# Side-chain swaps in a minibinder against RelE

The target was the bacterial addiction module toxin RelE.

Target sequence: MVMYKLDFSGQGKKCLQLLDREIGQRIFDKLKWLIENVGSVEHLQLKGKYSGLYKLKVGAYRVIYEIDHNKKVITVHKIGHRRDIYK

Starting minibinder: MSERAFELWIRALELGSESIAKFGGPAYVDYIDTYYRIQDILFSENPDFEEVERLLKKLEEAIQ

Backbone model:
């Protein structure tokens, strides 16, 4: 079975430190789901300055991530409220 | 990845969720380095399952 690693960029790690308990738990649960379903998920593509990256929706929060299919790695670059994350 | 490696890796992710649920985002600092070590071992060609279980126990104890 082909599995993807889950990695966090420097900015992604900083975002994790700021999450409160409830949203942080939900984000980690959704990331687990994403990893379990990488091949079947319709990855939601971003445009503009985030072109080539994807978003994961978790309530009012978004996770911006990158997929490297050659290395089998998903890298989380940013986590934040939908109002703030694209700035 | 073997079935055992997959189950242990999923448990590591669950412990991240549980740690944040209990302590919030600052707990991430103590969790993430151990998570990366577990992931690196489990995605290697010959995973040291004893070391992974030791690291998982460390994470579980930190949540207690």
């Amino acid at each position: 079975m082909v599995m993807y690693k889950l990695d966090f960029s420097g900015q992604g790690k900083k975002c994790l430190q700021l999450l409160d308990r409830e949203i942080g738990q939900r984000i980690f649960d959704k990331l687990k789901w994403l990893i379990e379903n990488v091949g079947s998920v319709e990855h939601l593509q971003l445009k503009g300055k985030y072109s080539g990256l994807y978003k994961l929706k978790v309530g009012a929060y978004r996770v911006i991530y990158e997929i490297d299919h050659n290395k089998k790695v998903i890298t989380v670059h940013k986590i934040g409220h939908r109002r703030d994350i694209y700035k | 990845m073997s079935e055992r490696a997959f189950e242990l890796w999923i448990r590591a992710l669950e412990l991240g969720s549980e740690s944040i649920a209990k302590f919030g985002g600052p707990a991430y600092v103590d969790y993430i380095d151990t998570y990366y070590r577990i992931q690196d071992i489990l995605f290697s060609e010959n995973p040291d399952f004893e070391e992974v279980e030791r690291l998982l126990k460390k994470l579980e104890e930190a949540i207690q």

All structures and binding outcomes described here were computed, not measured.

## Trial 1: A21→L and Q39→K

In the binder's first helix, A21 rested against target Q25; in its second, Q39 lay against target K5 and hydrogen-bonded to the L6 backbone. Predicted binding was weaker with the swaps, so the starting design remained the running best. The variant could not be placed reliably. Losing glutamine's backbone bond may have mattered, although the bulkier leucine could also have been responsible.

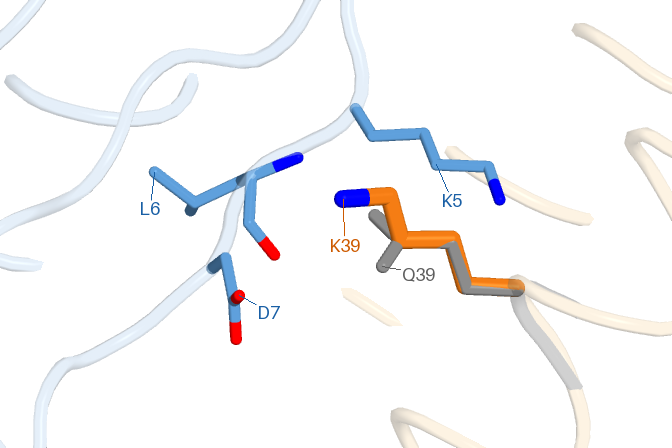
Q39→K, overlaid on the earlier pose beside target K5, L6 and D7, with the old side chain gray, the new one orange and target residues blue. Throughout, dashed lines are the polar contacts of just the one model drawn; some don't hold up in repeat predictions, and the text doesn't count them.

## Trial 2: E45→D

Binder E45 sat in a loop without lasting target contact. Shortening it left predicted affinity essentially unchanged, and the swap was not kept. Aspartate likewise found no partner, which probably explains the tolerance.

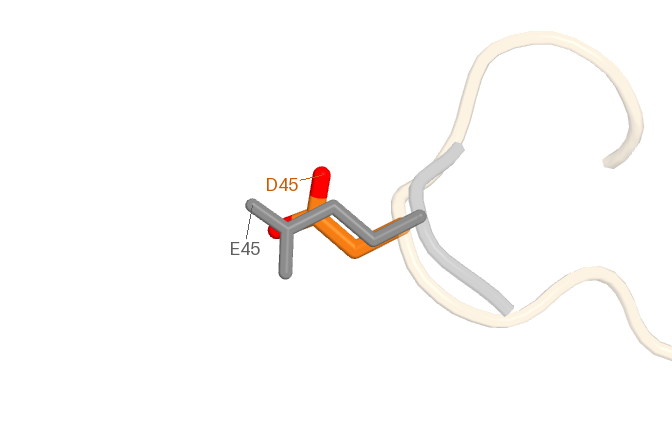
E45→D, with no target residue near enough to draw.

## Trial 3: Y28→H and V29→T

On the binder's second helix, Y28 touched target K13, L16 and Q17, while its neighbour V29 also met target Q17. The pair gave lower predicted affinity and no dependable binding arrangement. A smaller ring and a more polar neighbour may have covered the nonpolar surface around target L16 less well.

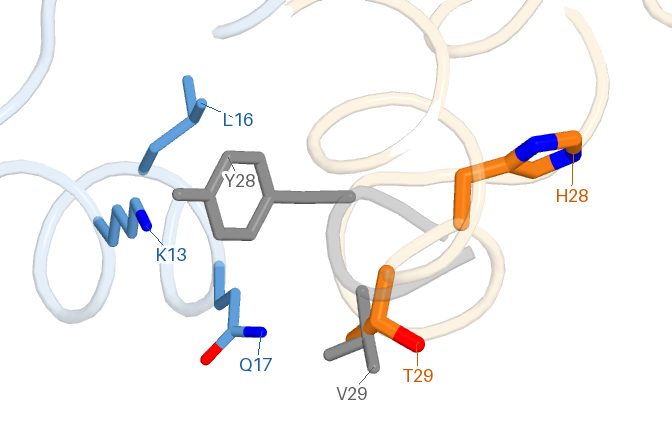
Y28→H and V29→T beside target K13, L16 and Q17.

## Trial 4: W9→L and Y28→W

The binder's first-helix W9 contacted target M3 and I35, and its Y28 lay against target K13, L16 and Q17. Predicted binding became far stronger, and both swaps entered the running best. The leucine retained target M3, while the new tryptophan met target F8, L16, Q17 and F28. Its broader ring plausibly suited this aromatic patch, though the trial did not separate the swaps.

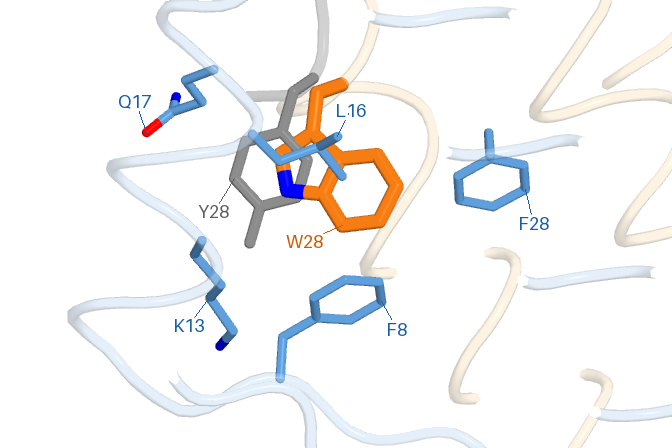
Y28→W among target F8, K13, L16, Q17 and F28.

## Trial 5: I10→V and G24→A

Binder I10, in the first helix, touched target E36, and the loop residue G24 grazed target R21. Predicted affinity was far lower after these small changes. Valine still reached target E36, the new alanine had no stable partner, and binder A21 lost target Q25. The turn may need glycine's flexibility, but the contacts alone did not explain so large a drop.

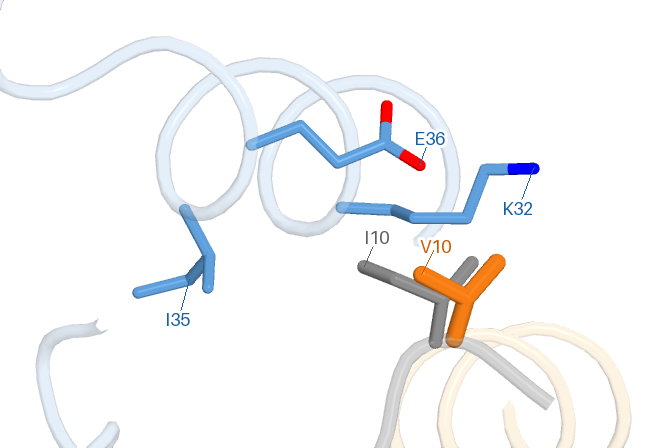
I10→V near target K32, I35 and E36.

## Trial 6: G16→L and F43→Y

The binder's first-helix G16 just reached target F28, while its second-helix F43 lay across target M3, Y4 and K5. Much weaker predicted binding followed, and the complex could not be modelled with confidence. Either the leucine side chain or the added hydroxyl could have crowded a close fit.

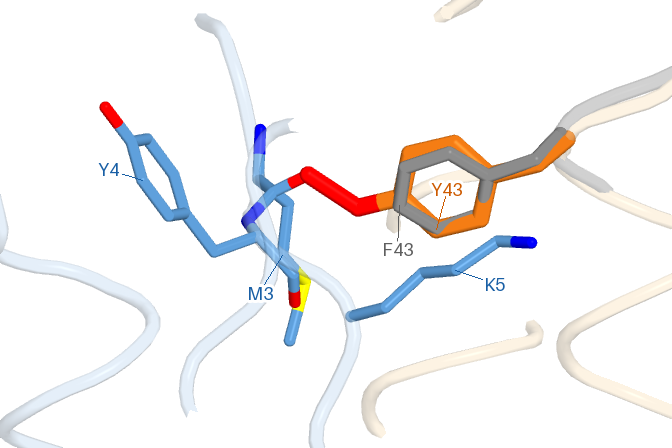
F43→Y beside target M3, Y4 and K5.

## Trial 7: L13→F and E14→Q

In the binder's first helix, L13 nestled against target F28, K32 and I35, and the adjacent E14 touched target K32. The variant had far lower predicted affinity. Phenylalanine additionally reached target L6, but glutamine lost target K32, and binder W28 lost target Q17. The larger ring may have shifted the fit, or removing a negative charge near lysine may have cost attraction.

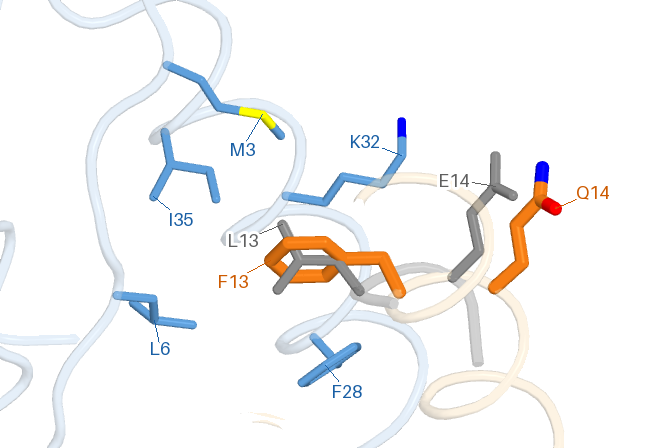
L13→F and E14→Q with target M3, L6, F28, K32 and I35.

## Trial 8: F6→R

Binder F6, early in the first helix, contacted target M1, M3 and E36. Arginine made predicted binding stronger and was carried forward. It retained target M3 and hydrogen-bonded to the target's M1 backbone, while binder S17 gained a hydrogen bond to target Q25. This edge apparently suited a long side chain with a polar tip.

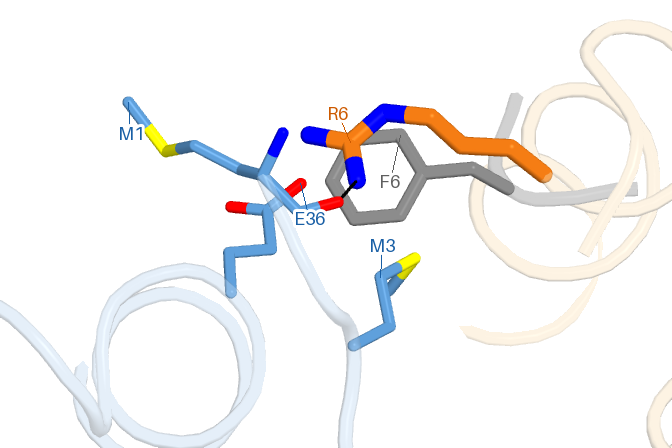
F6→R near target M1, M3 and E36.

## Trial 9: G24→Q and Y36→S

Binder G24 skimmed target L19, D20 and R21. On the binder's second helix, Y36 leaned on target D7 and hydrogen-bonded to both it and the F8 backbone. Predicted affinity fell far below that of the running best. Neither replacement held a contact, and binder G25 lost its backbone bond to target L19. Serine was probably too short, and glutamine may have distorted the turn.

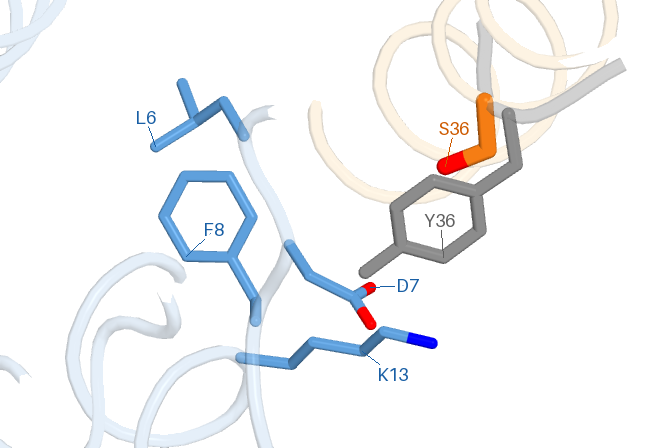
Y36→S beside target L6, D7, F8 and K13.

## Trial 10: M1→I and I10→L

The binder's terminal M1 touched target M3, and its I10 brushed target M3, K32 and E36. Together the swaps weakened predicted binding. Both new residues met target M3, leucine also met E36, and salt bridges formed elsewhere, but binder L13 lost target I35. Altered packing may have outweighed those charge pairs.

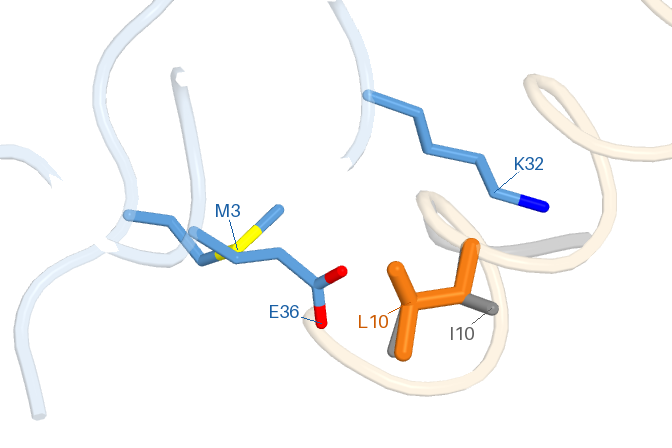
I10→L near target M3, K32 and E36.

## Trial 11: W28→Y

Binder W28, then resting on target L16 and F28, was returned to tyrosine. Predicted affinity was lower. Tyrosine touched target F8, L16 and F28, but binder S17 lost its bond to target Q25 and binder I32 lost target K13. This isolated reversal supported a contribution from tryptophan, whose larger ring perhaps seated both helices better.

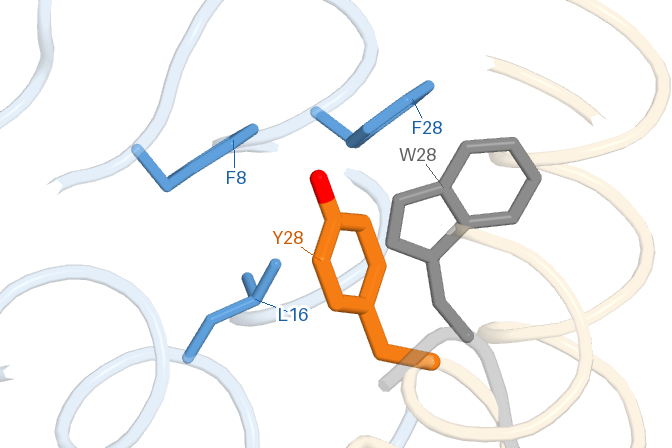
W28→Y among target F8, L16 and F28.

## Trial 12: L9→R and L13→P

Binder L9 contacted target M3, and binder L13 contacted target F28, K32 and I35. Replacing both left predicted binding far weaker, with no trustworthy placement. Proline, lacking a backbone NH, probably disturbed the first helix; arginine may also have suited its nonpolar site poorly.

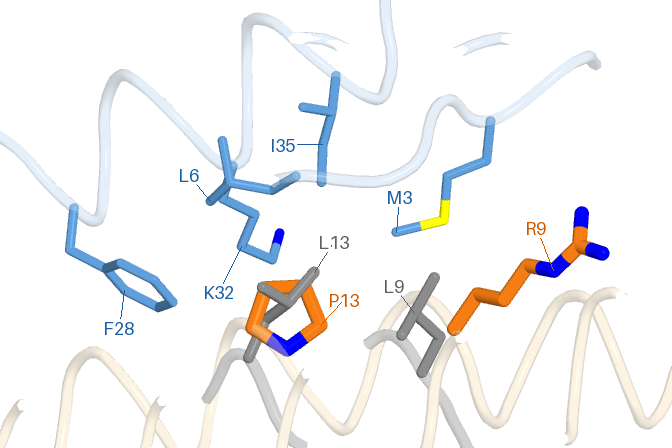
L9→R and L13→P with target M3, L6, F28, K32 and I35.

## Trial 13: G25→L and Y36→R

At the start of the second helix, binder G25 bonded backbone to backbone with target L19, while binder Y36 engaged target D7 and F8. The result was much lower predicted affinity. Leucine touched target L16, L19 and G24 but gave up the backbone bond. Arginine formed a salt bridge with target D7 and kept the F8 backbone bond, making the loss of glycine the likelier cause.

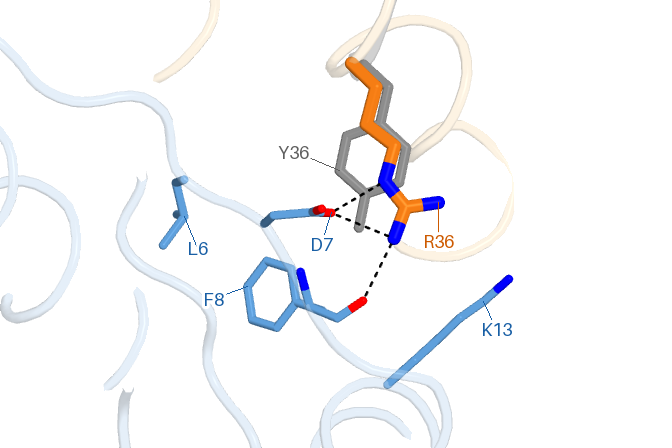
Y36→R beside target L6, D7, F8 and K13.

## Trial 14: D40→N

Binder D40, on the second helix, formed a salt bridge with target K5. Predicted binding was about the same with neutral asparagine, which was not retained. The bridge disappeared, as did binder R6's bond to the target M1 backbone, suggesting that neither was essential.

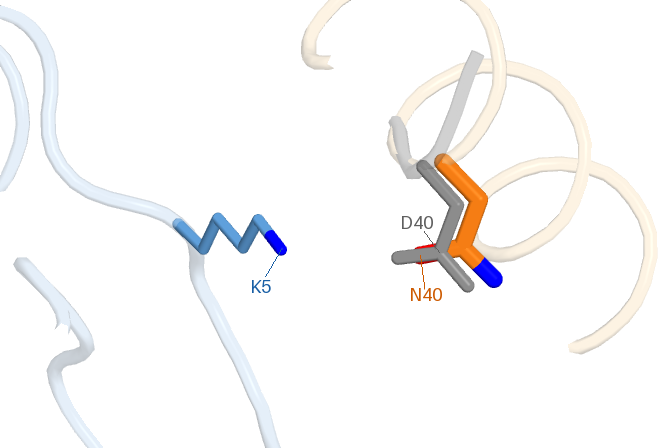
D40→N beside target K5.

## Trial 15: L13→H

Binder L13 lay against target F28, K32 and I35. Histidine made little difference to predicted affinity, and leucine stayed in the running best. The new ring kept target K32 and I35 but lost F28, so this site apparently tolerated some polarity in a moderately sized residue.

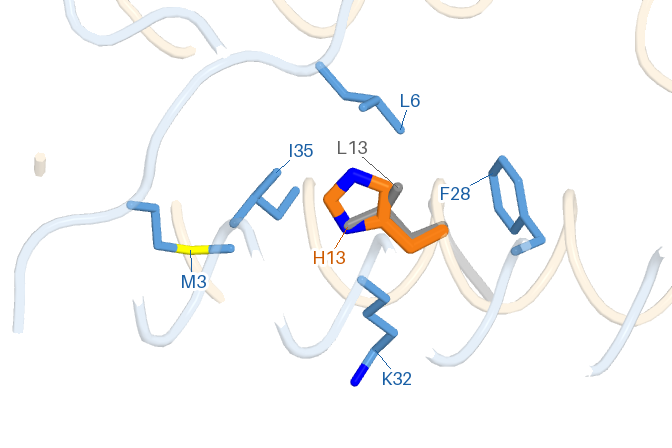
L13→H with target M3, L6, F28, K32 and I35.

## Trial 16: P26→K and Y36→R

Binder P26, early in the second helix, touched target Q17, and binder Y36 hydrogen-bonded to target D7 and the F8 backbone. Predicted affinity was higher, and both swaps were kept. Lysine retained target Q17. Arginine preserved the backbone bond and paired with target D7, despite the nearby positive charge of target K13. Binder W28 also gained target F8, and binder V29 gained target K13. The salt bridge, a reseated helix, or both could explain the benefit.

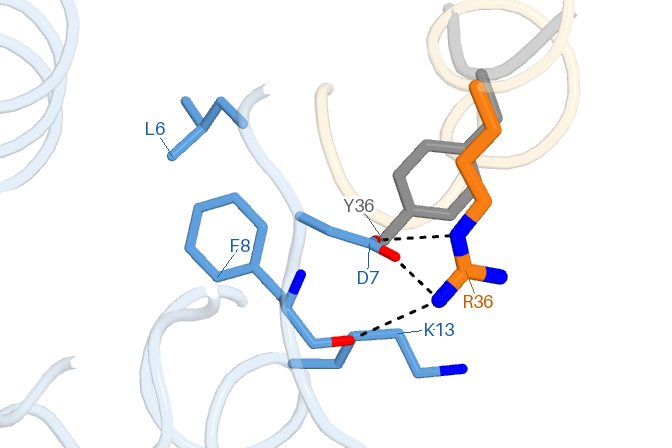
Y36→R with target L6, D7, F8 and K13.

## Trial 17: K26→F and F43→Y

Binder K26 rested on target Q17, and binder F43 covered target M3, Y4 and K5. This combination made predicted binding far weaker. The new phenylalanine bonded through its backbone to that of target Q17. Tyrosine hydrogen-bonded to the target M3 backbone but stayed packed only against K5. Both trials containing F43→Y fared badly, suggesting an unwelcome hydroxyl, though neither isolated it.

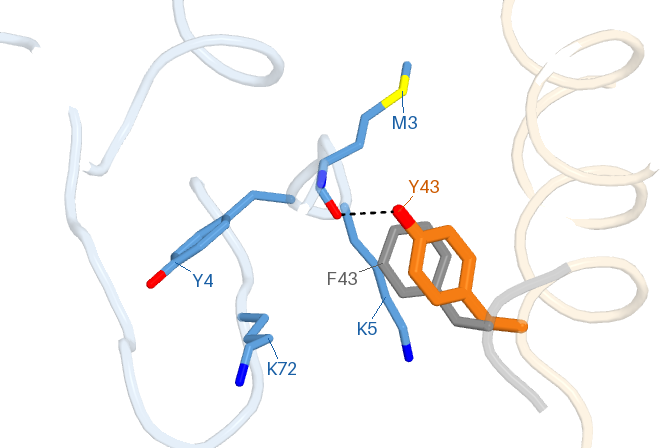
F43→Y near target M3, Y4, K5 and K72.

## Trial 18: K22→L and R36→E

Binder K22, ending the first helix, lightly brushed target R21, while binder R36 engaged target D7 and the F8 backbone. Predicted affinity came out lower. Leucine's backbone bonded to target R21, and glutamate paired with target K13 in place of arginine's partners. That new bridge may have been a poor substitute for gripping the target's strand.

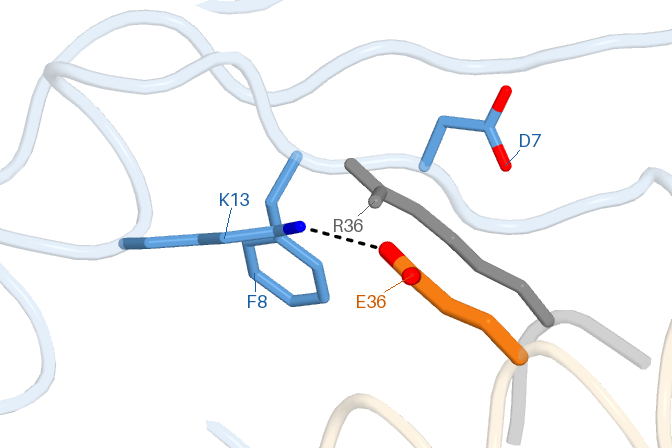
R36→E beside target D7, F8 and K13.

## Trial 19: L9→H and V29→L

Binder L9 touched target M3, and binder V29 sat against target K13, L16 and Q17. Predicted binding was weaker than for the running best. Histidine kept target M3, while the new leucine kept target K13 and Q17 but lost L16. Added polarity at the first site or a poorer shape at the second could have been responsible.

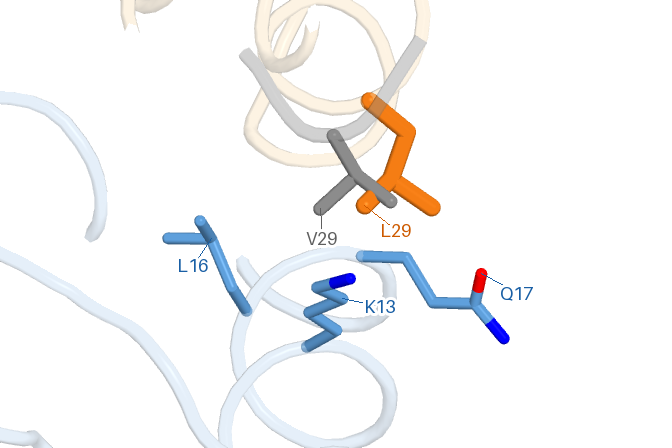
V29→L beside target K13, L16 and Q17.

## The final design and what RelE wants from a binder

The overall best came from trial 16 and carried F6→R, W9→L, P26→K, Y28→W and Y36→R. Its predicted affinity was far higher than the starting design's, and its interface was modelled with confidence.

Final sequence: MSERARELLIRALELGSESIAKFGGKAWVDYIDTYRRIQDILFSENPDFEEVERLLKKLEEAIQ

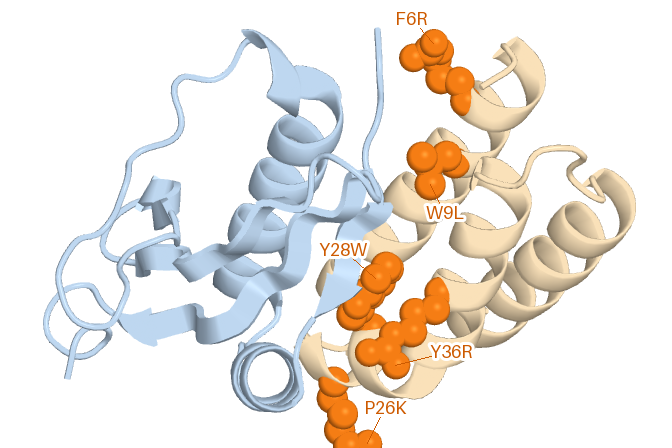
The final complex, with the target pale blue, the binder pale orange and the changed side chains as orange spheres.

The predictions favor tryptophan at binder position 28, against target F8, L16 and F28, and arginine at position 6, beside target M1 and M3. Single swaps supported both choices.

Paired swaps gave less certain guidance. They favor nonpolar binder residues L9, I10 and F43 around target M3, and a compact V29 near target L16. They also favor hydrogen bonds to the target's backbone from binder G25, R36 and Q39, with R36 additionally pairing with target D7. That arginine improved the design alongside binder K26, but not alongside L25.

Binder positions 40 and 45 tolerated conservative changes, and position 13 accepted histidine. The predictions argue against enlarging binder glycines 16, 24 and 25, placing proline or phenylalanine at 13, serine or glutamate at 36, or tyrosine at 43, although each was tried only with another swap.